Student: The target is the bacterial putative mRNA interferase YoeB.

Its sequence is: MEIVFLPKANDDLDFWKKSGNSIVQKKIHSLLLAISDSPFEGIGKPEPLKYNLTGKWSRRINSEHRIIYAVSEIEQIIKIYSLRGHYN

The starting nanobody is: EVQLVESGGRLVRTGGSLRLSCAASGFTSSIKTMGWFRQAPGKEREVVAAIKVASGSTWHADFVKGRFTISRDNAKNTVYLQMNSLKPEDTAVYYCAAALLTLPPLYPLLVAYWGQGTQVTVSS

In silico complex, binder last:
């Protein structure tokens, strides 16, 4: 599936690139590969989200940060909403 | 392992044209997106164009709109950047890049393999 980064996710990618945190950068890369291969299972504790985030999923980058994403089966794309923070 | 080798960079005059090539070799079956970045001295590396390997769909940065065209020869695992109407601000080292994800544009953080770069210099 194709990966598409929404505006906040683009800002988060720029943040991580400029941070120089190679551990987080490598983790993000491996998580995105896993999401692309199997959106609902694999590494990073994939979880369906609830309430105002219903229809979205999360994967754990570390204790502080998550990747928030949704799958569009009709469009065959995965939308990445966020790569920073762990509530939204 | 994948190797990317760029060629075609040289000195050209303003308004001129140039075609860059990038040959991919090694275990290339995992590559989903290929493209070009550039880096001028003292500037950050920036994405220029990308092509999805499977569909052939292309993406071009706004600053090259209508002037640069990415294309791919599937039989040769080679990606090209046709550069027309060249300007002095296009002077940079141009890098071929490959990603293991299908991406509309390439992102530096998500590039799995980089070429060594080829210098393009546009004189006034």
């Amino acid at each position: 599936m194709e990966i598409v980064f929404l505006p906040k996710a683009n800002d988060d990618l720029d943040f991580w690139k400029k941070s120089g945190n190679s551990i987080v950068q490598k983790k993000i890369h491996s998580l995105l590969l896993a999401i692309s291969d199997s959106p609902f299972e694999g590494i990073g504790k994939p979880e369906p989200l609830k309430y105002n985030l219903t229809g979205k999923w999360s994967r754990r980058i570390n204790s502080e940060h998550r990747i928030i994403y949704a799958v569009s089966e009709i469009e065959q794309i995965i939308k990445i909403y966020s790569l920073r923070g762990h509530y939204n | 392992e994948v190797q990317l080798v760029e060629s075609g960079g040289r000195l050209v005059r303003t308004g001129g044209s140039l075609r860059l090539s990038c040959a991919a070799s090694g275990f290339t079956s995992s590559i989903k997106t290929m493209g070009w970045f550039r880096q001028a001295p003292g500037k950050e590396r920036e994405v220029v164009a990308a092509i999805k390997v499977a569909s052939g769909s292309t993406w071009h940065a706004d600053f090259v709109k209508g002037r640069f065209t990415i294309s791919r020869d599937n039989a040769k695992n080679t990606v090209y950047l046709q550069m027309n109407s060249l300007k002095p601000e296009d002077t940079a080292v141009y890098y071929c890049a490959a990603a293991l994800l299908t991406l509309p544009p390439l992102y530096p953080l998500l590039v799995a393999y980089w070429g060594q770069g080829t210098q393009v210099t546009v004189s006034s």

Tutor: Every structure and outcome here is a prediction drawn from a modeled interface, and none is a measurement.

Student: Numbering sequentially along each chain, the first trial changes the nanobody's L to I at position 100 and T to F at position 102. How does it fare?

Tutor: It ranks far lower than the start, which remains our reference, the best design so far. In the binder's CDR3 loop, L100 only grazes target L33, whereas I100 rests against H29 and L33. F102 keeps the threonine's contact with target E2 and its backbone hydrogen bond to I3. These contacts don't explain the drop, and neither mutation can be blamed alone.

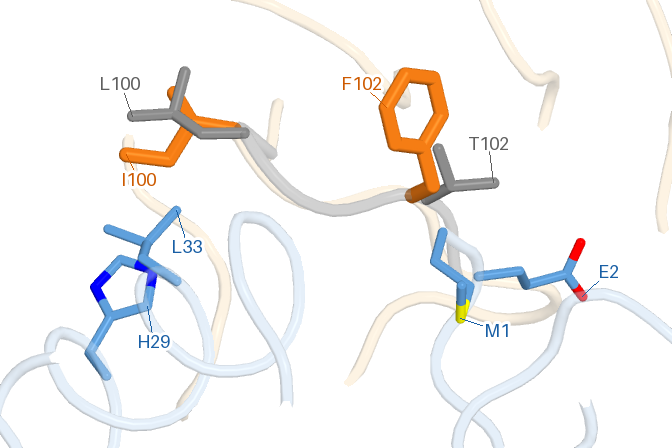
L to I at position 100 and T to F at position 102, with old side chains gray, new ones orange, and target M1, E2, H29 and L33 blue. Only one of the repeated predictions is pictured each time, with dashes for its possible hydrogen bonds; the text goes by what most predictions agree on, which may be fewer bonds.

Student: What about L to D at position 110?

Tutor: That scores far below the reference. The leucine nestles against target F5, H29 and L32, while the aspartate variant has no reliable pose. A charge is probably costly to bury in this largely nonpolar patch.

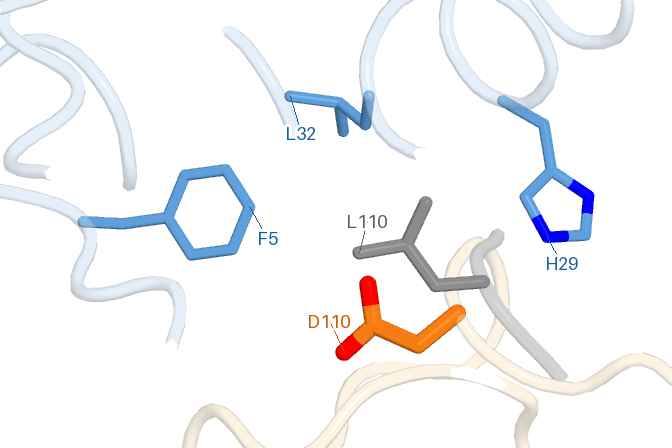
L to D at position 110, laid onto the earlier pose beside target F5, H29 and L32.

Student: And L to V at position 103 with L to F at position 110?

Tutor: The pair ranks lower. Binder position 103 still touches target I3, and F110 keeps target F5 and L32 while trading H29 for L13. Elsewhere, the binder's P104, Y107 and P108 lose contact with target E2, F5 and K17, respectively. The bulkier ring may displace the loop, though the valine could contribute.

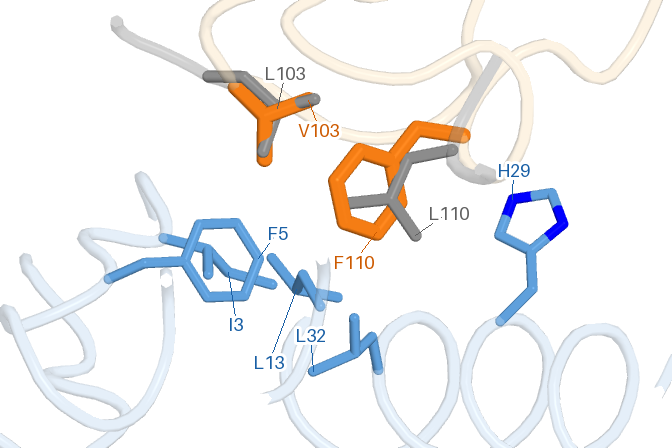
L to V at position 103 and L to F at position 110, with target I3, F5, L13, H29 and L32.

Student: Next is L to R at position 103 with Y to L at position 107.

Tutor: This ranks far lower. In the reference, binder L103 lies against target I3, while Y107 covers target F5 and L13 and hydrogen bonds to N10. The variant cannot be placed with confidence. Arginine may be a poor neighbor for the nonpolar I3, but this trial doesn't separate the mutations.

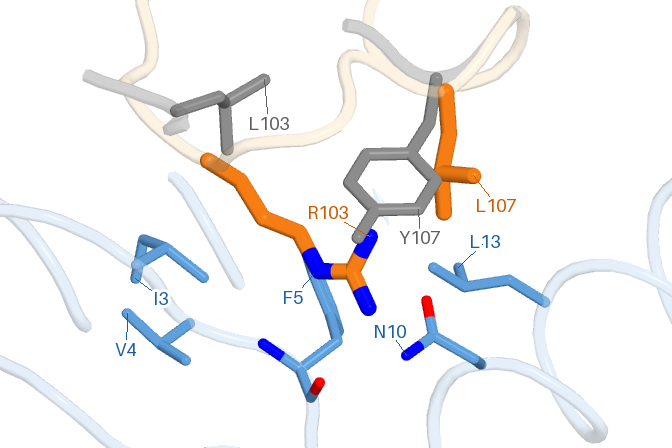
L to R at position 103 and Y to L at position 107, overlaid on the earlier pose with target I3, V4, F5, N10 and L13.

Student: What does Y to L at position 107 do alone?

Tutor: It scores below the reference, though less severely. Leucine retains target F5 but loses L13 and has no hydroxyl for N10. Binder P108 also leaves target K17. Tyrosine's reach and polar tip seem useful, and the steeper fall in the previous trial suggests that arginine adds harm of its own.

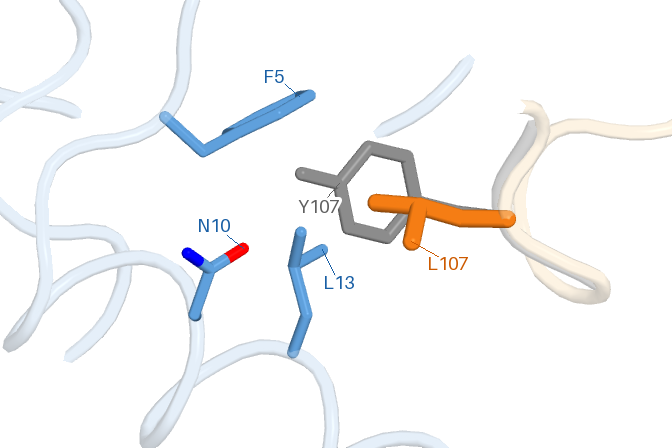
Y to L at position 107, with target F5, N10 and L13.

Student: How about T to G at position 102?

Tutor: The design ranks far lower. Threonine leans on target E2 and makes a backbone hydrogen bond with I3, but glycine only brushes them, and binder P104 loses E2 too. Although that bond needs no side chain, glycine's flexibility may loosen the backbone that makes it. A new contact between binder L109 and target L13 doesn't compensate.

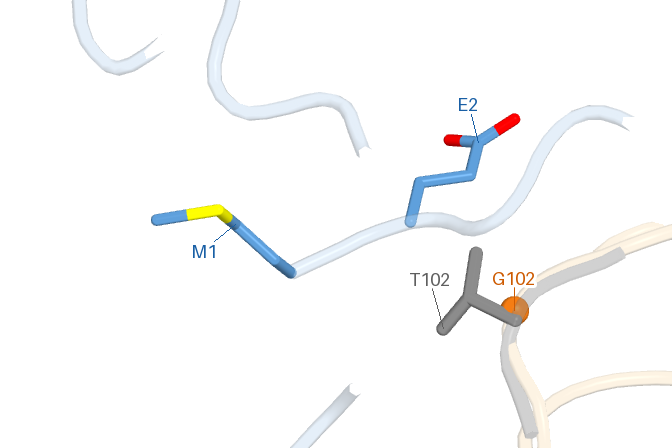
T to G at position 102, near target M1 and E2.

Student: And L to D at position 101?

Tutor: It falls far below the reference. Leucine sits against L32 and L33 on a target helix, and with aspartate no dependable pose emerges. Those target leucines presumably offer a carboxylate nothing to replace the water it would shed.

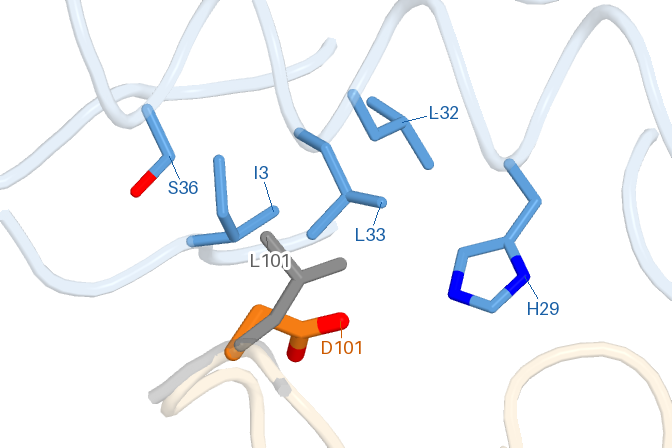
L to D at position 101, placed on the earlier pose with target I3, H29, L32, L33 and S36.

Student: What happens with K to E at position 52 and P to Q at position 108?

Tutor: They rank about level with the reference, so neither is kept. In CDR2, K52 forms a salt bridge with target E2, whereas E52 puts like charges close together. Q108 touches target K17, as the proline does. Either the salt bridge matters little or the glutamine offsets its loss.

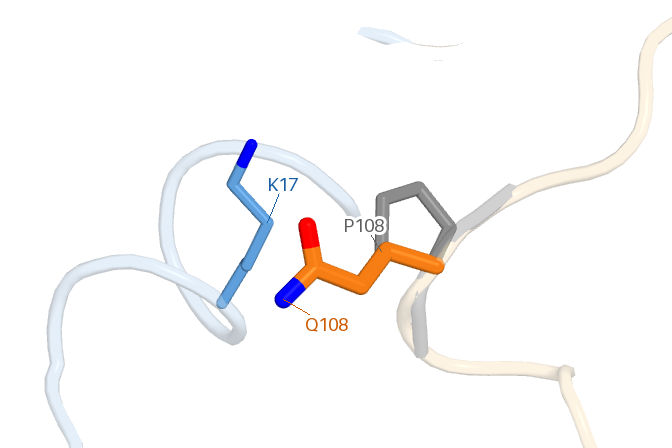
P to Q at position 108, beside target K17.

Student: Then K to Y at position 52?

Tutor: That scores far lower. The salt bridge gives way to a glancing touch on target E2, although binder L101 gains target I3 and L103 gains target F5. Since the previous variant loses the bridge without falling, the ring's bulk may be the trouble.

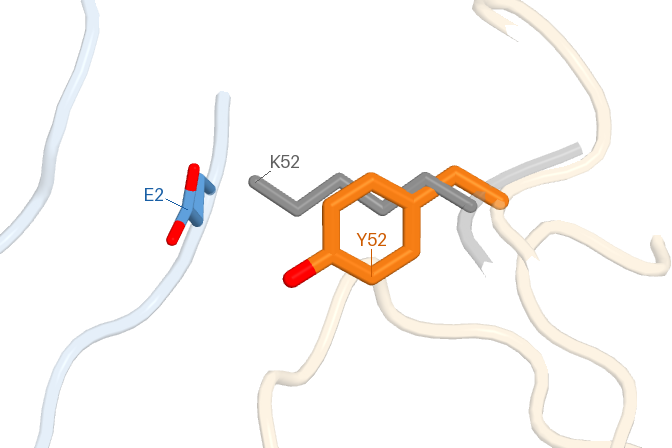
K to Y at position 52, beside target E2.

Student: What about P to V at position 108?

Tutor: It ranks higher and becomes the new reference. Proline rests on target K17 while valine only skims it in this model, so the contacts don't explain the gain. Perhaps removing proline's backbone constraint lets the loop settle more comfortably.

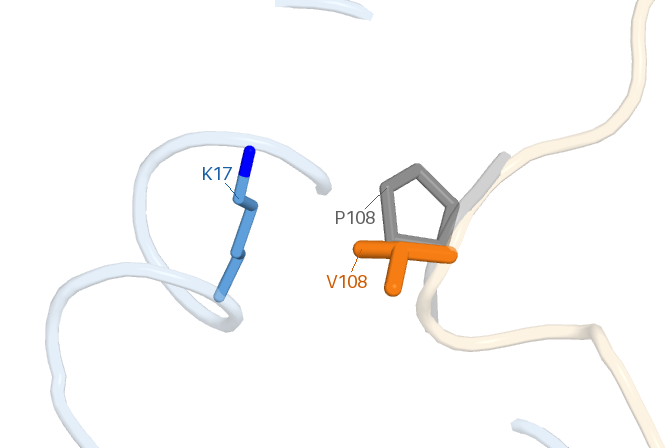
P to V at position 108, next to target K17.

Student: With V108 in place, what does K to Q at position 52 do?

Tutor: It scores above the reference and is carried forward too. A hydrogen bond to target E2 replaces the salt bridge. Glutamine may keep a polar partnership while costing less than lysine to withdraw from water, so a positive charge appears unnecessary here.

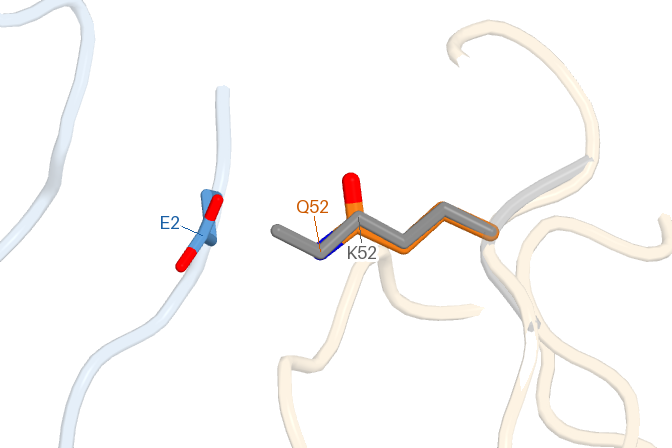
K to Q at position 52, with target E2.

Student: Next come L to M at position 101 and Y to L at position 107.

Tutor: Together they rank far lower. The reference has L101 against target L32 and L33, and Y107 against target F5 and L13, but the variant's placement is uncertain. Leucine at 107 is already unfavorable in the starting design. The flexible methionine may add to that, but it is never tried alone.

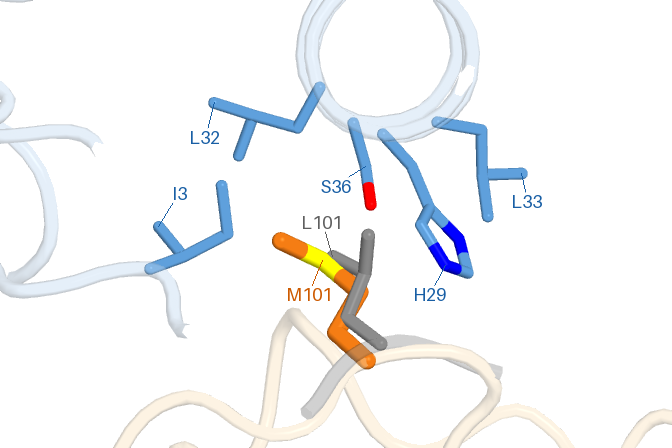
L to M at position 101, laid onto the earlier pose with target I3, H29, L32, L33 and S36.

Student: How does L to S at position 110 fare?

Tutor: Far below the reference, and without a trustworthy pose. Serine is small and polar, and probably cannot fill leucine's place against target F5, H29 and L32. That suggests aspartate's problem here goes beyond charge to the loss of nonpolar bulk.

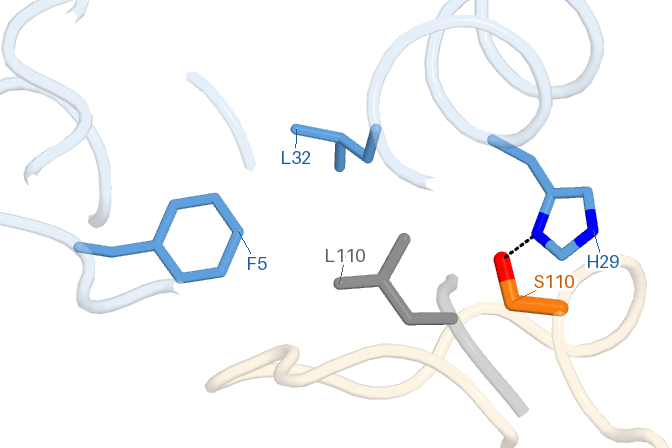
L to S at position 110, with target F5, H29 and L32.

Student: And L to E at position 109 with L to T at position 110?

Tutor: This also scores far lower. Binder L109 normally lies along target W16, K17 and Q25, and L110 along target F5, H29 and L32. The variant finds no convincing pose. Making both leucines polar likely removes too much hydrophobic surface, though their shares are unknown.

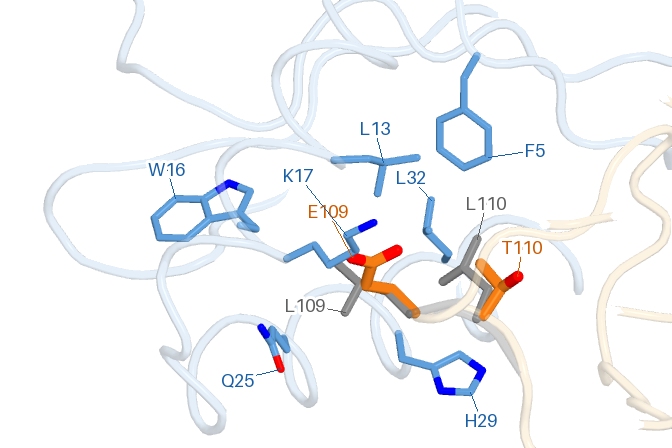
L to E at position 109 and L to T at position 110, overlaid on the earlier pose with target F5, L13, W16, K17, Q25, H29 and L32.

Student: What about P to R at position 104 with P to K at position 105?

Tutor: The pair ranks higher, and both join the reference. Where P104 simply touches target E2, R104 lies against E2 and V4 and forms a salt bridge with E2. P105 has no steady target contact, and K105 just grazes target N10. Arginine's long, positively tipped side chain plausibly suits this strand, but neither mutation is isolated, and replacing both prolines may also relax the loop.

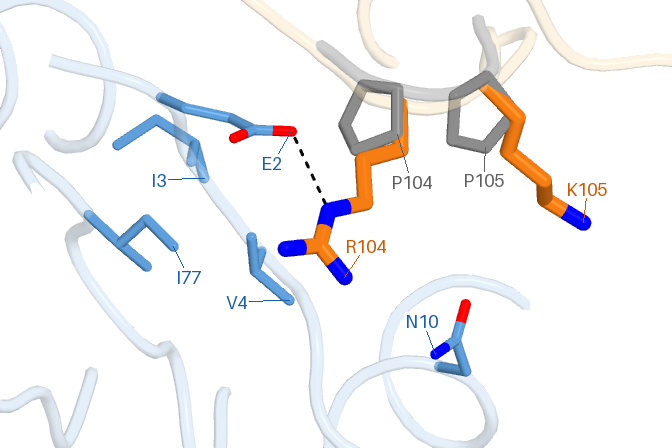
P to R at position 104 and P to K at position 105, with target E2, I3, V4, N10 and I77.

Student: And T to V at position 102?

Tutor: It roughly ties with the reference, so threonine stays. Valine preserves the contact with target E2 and the backbone bond to I3, while binder L109 picks up target L13. The two side chains share a branched shape, which seems to matter more than the hydroxyl.

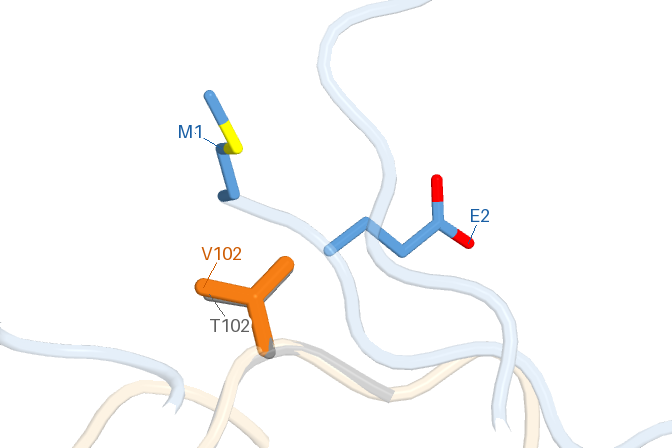
T to V at position 102, near target M1 and E2.

Student: What does L to Y at position 110 give?

Tutor: A design that ranks far lower. Tyrosine keeps target F5, H29 and L32 and adds L13 and I28, but binder V108 loses the contact with target K17 that it has in the current reference. As in the phenylalanine variant, a large ring may push the neighboring loop out of place. Touching more residues need not mean fitting better.

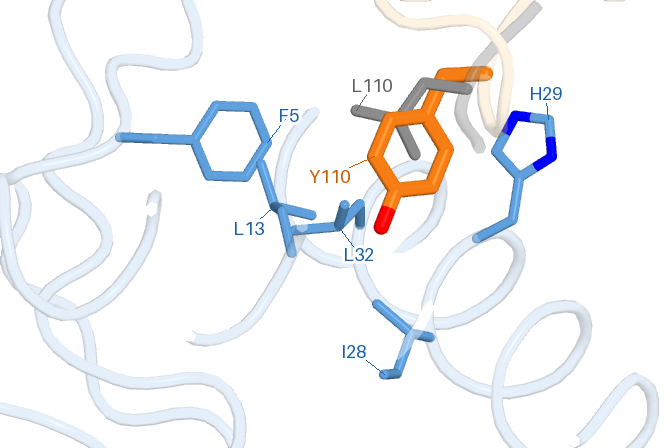
L to Y at position 110, with target F5, L13, I28, H29 and L32.

Student: Which design is best overall?

Tutor: The one combining K to Q at position 52, P to R at position 104, P to K at position 105 and P to V at position 108. It scores far above the start, and its confidently predicted interface also includes a salt bridge from framework E44 to target K17.

Its sequence is: EVQLVESGGRLVRTGGSLRLSCAASGFTSSIKTMGWFRQAPGKEREVVAAIQVASGSTWHADFVKGRFTISRDNAKNTVYLQMNSLKPEDTAVYYCAAALLTLRKLYVLLVAYWGQGTQVTVSS

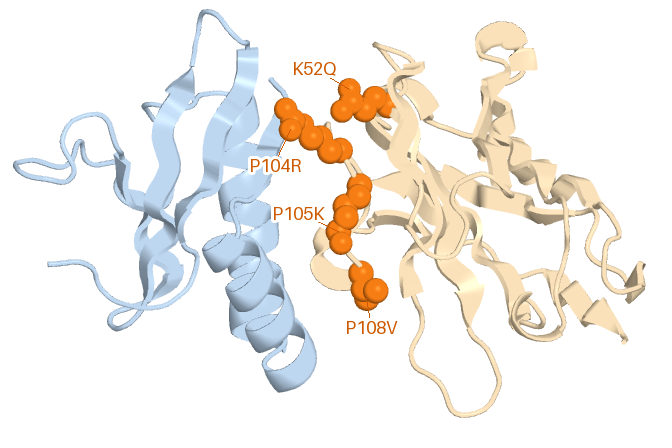
The whole final complex, with the target pale blue, the binder pale orange and side chains that differ from the start as orange spheres.

Student: So what does this target want from a binder?

Tutor: The predictions favor a largely hydrophobic CDR3, with L101 on target L32 and L33, L103 on target I3, L109 on target W16, K17 and Q25, and L110 on target F5, H29 and L32. Position 110 appears to need leucine's size as well as its nonpolar character. Tyrosine is preferred to leucine at 107, where it spans target F5 and L13 and can hydrogen bond to N10.

Along the target's first strand, they favor a small branched residue at 102 with its backbone bonded to I3, and glutamine at 52 facing E2. Arginine at 104 with lysine at 105 is favored as a pair, and valine is preferred to proline at 108.

They argue against aspartate at 101, glycine at 102, tyrosine at 52, small polar or aromatic residues at 110, and probably arginine at 103.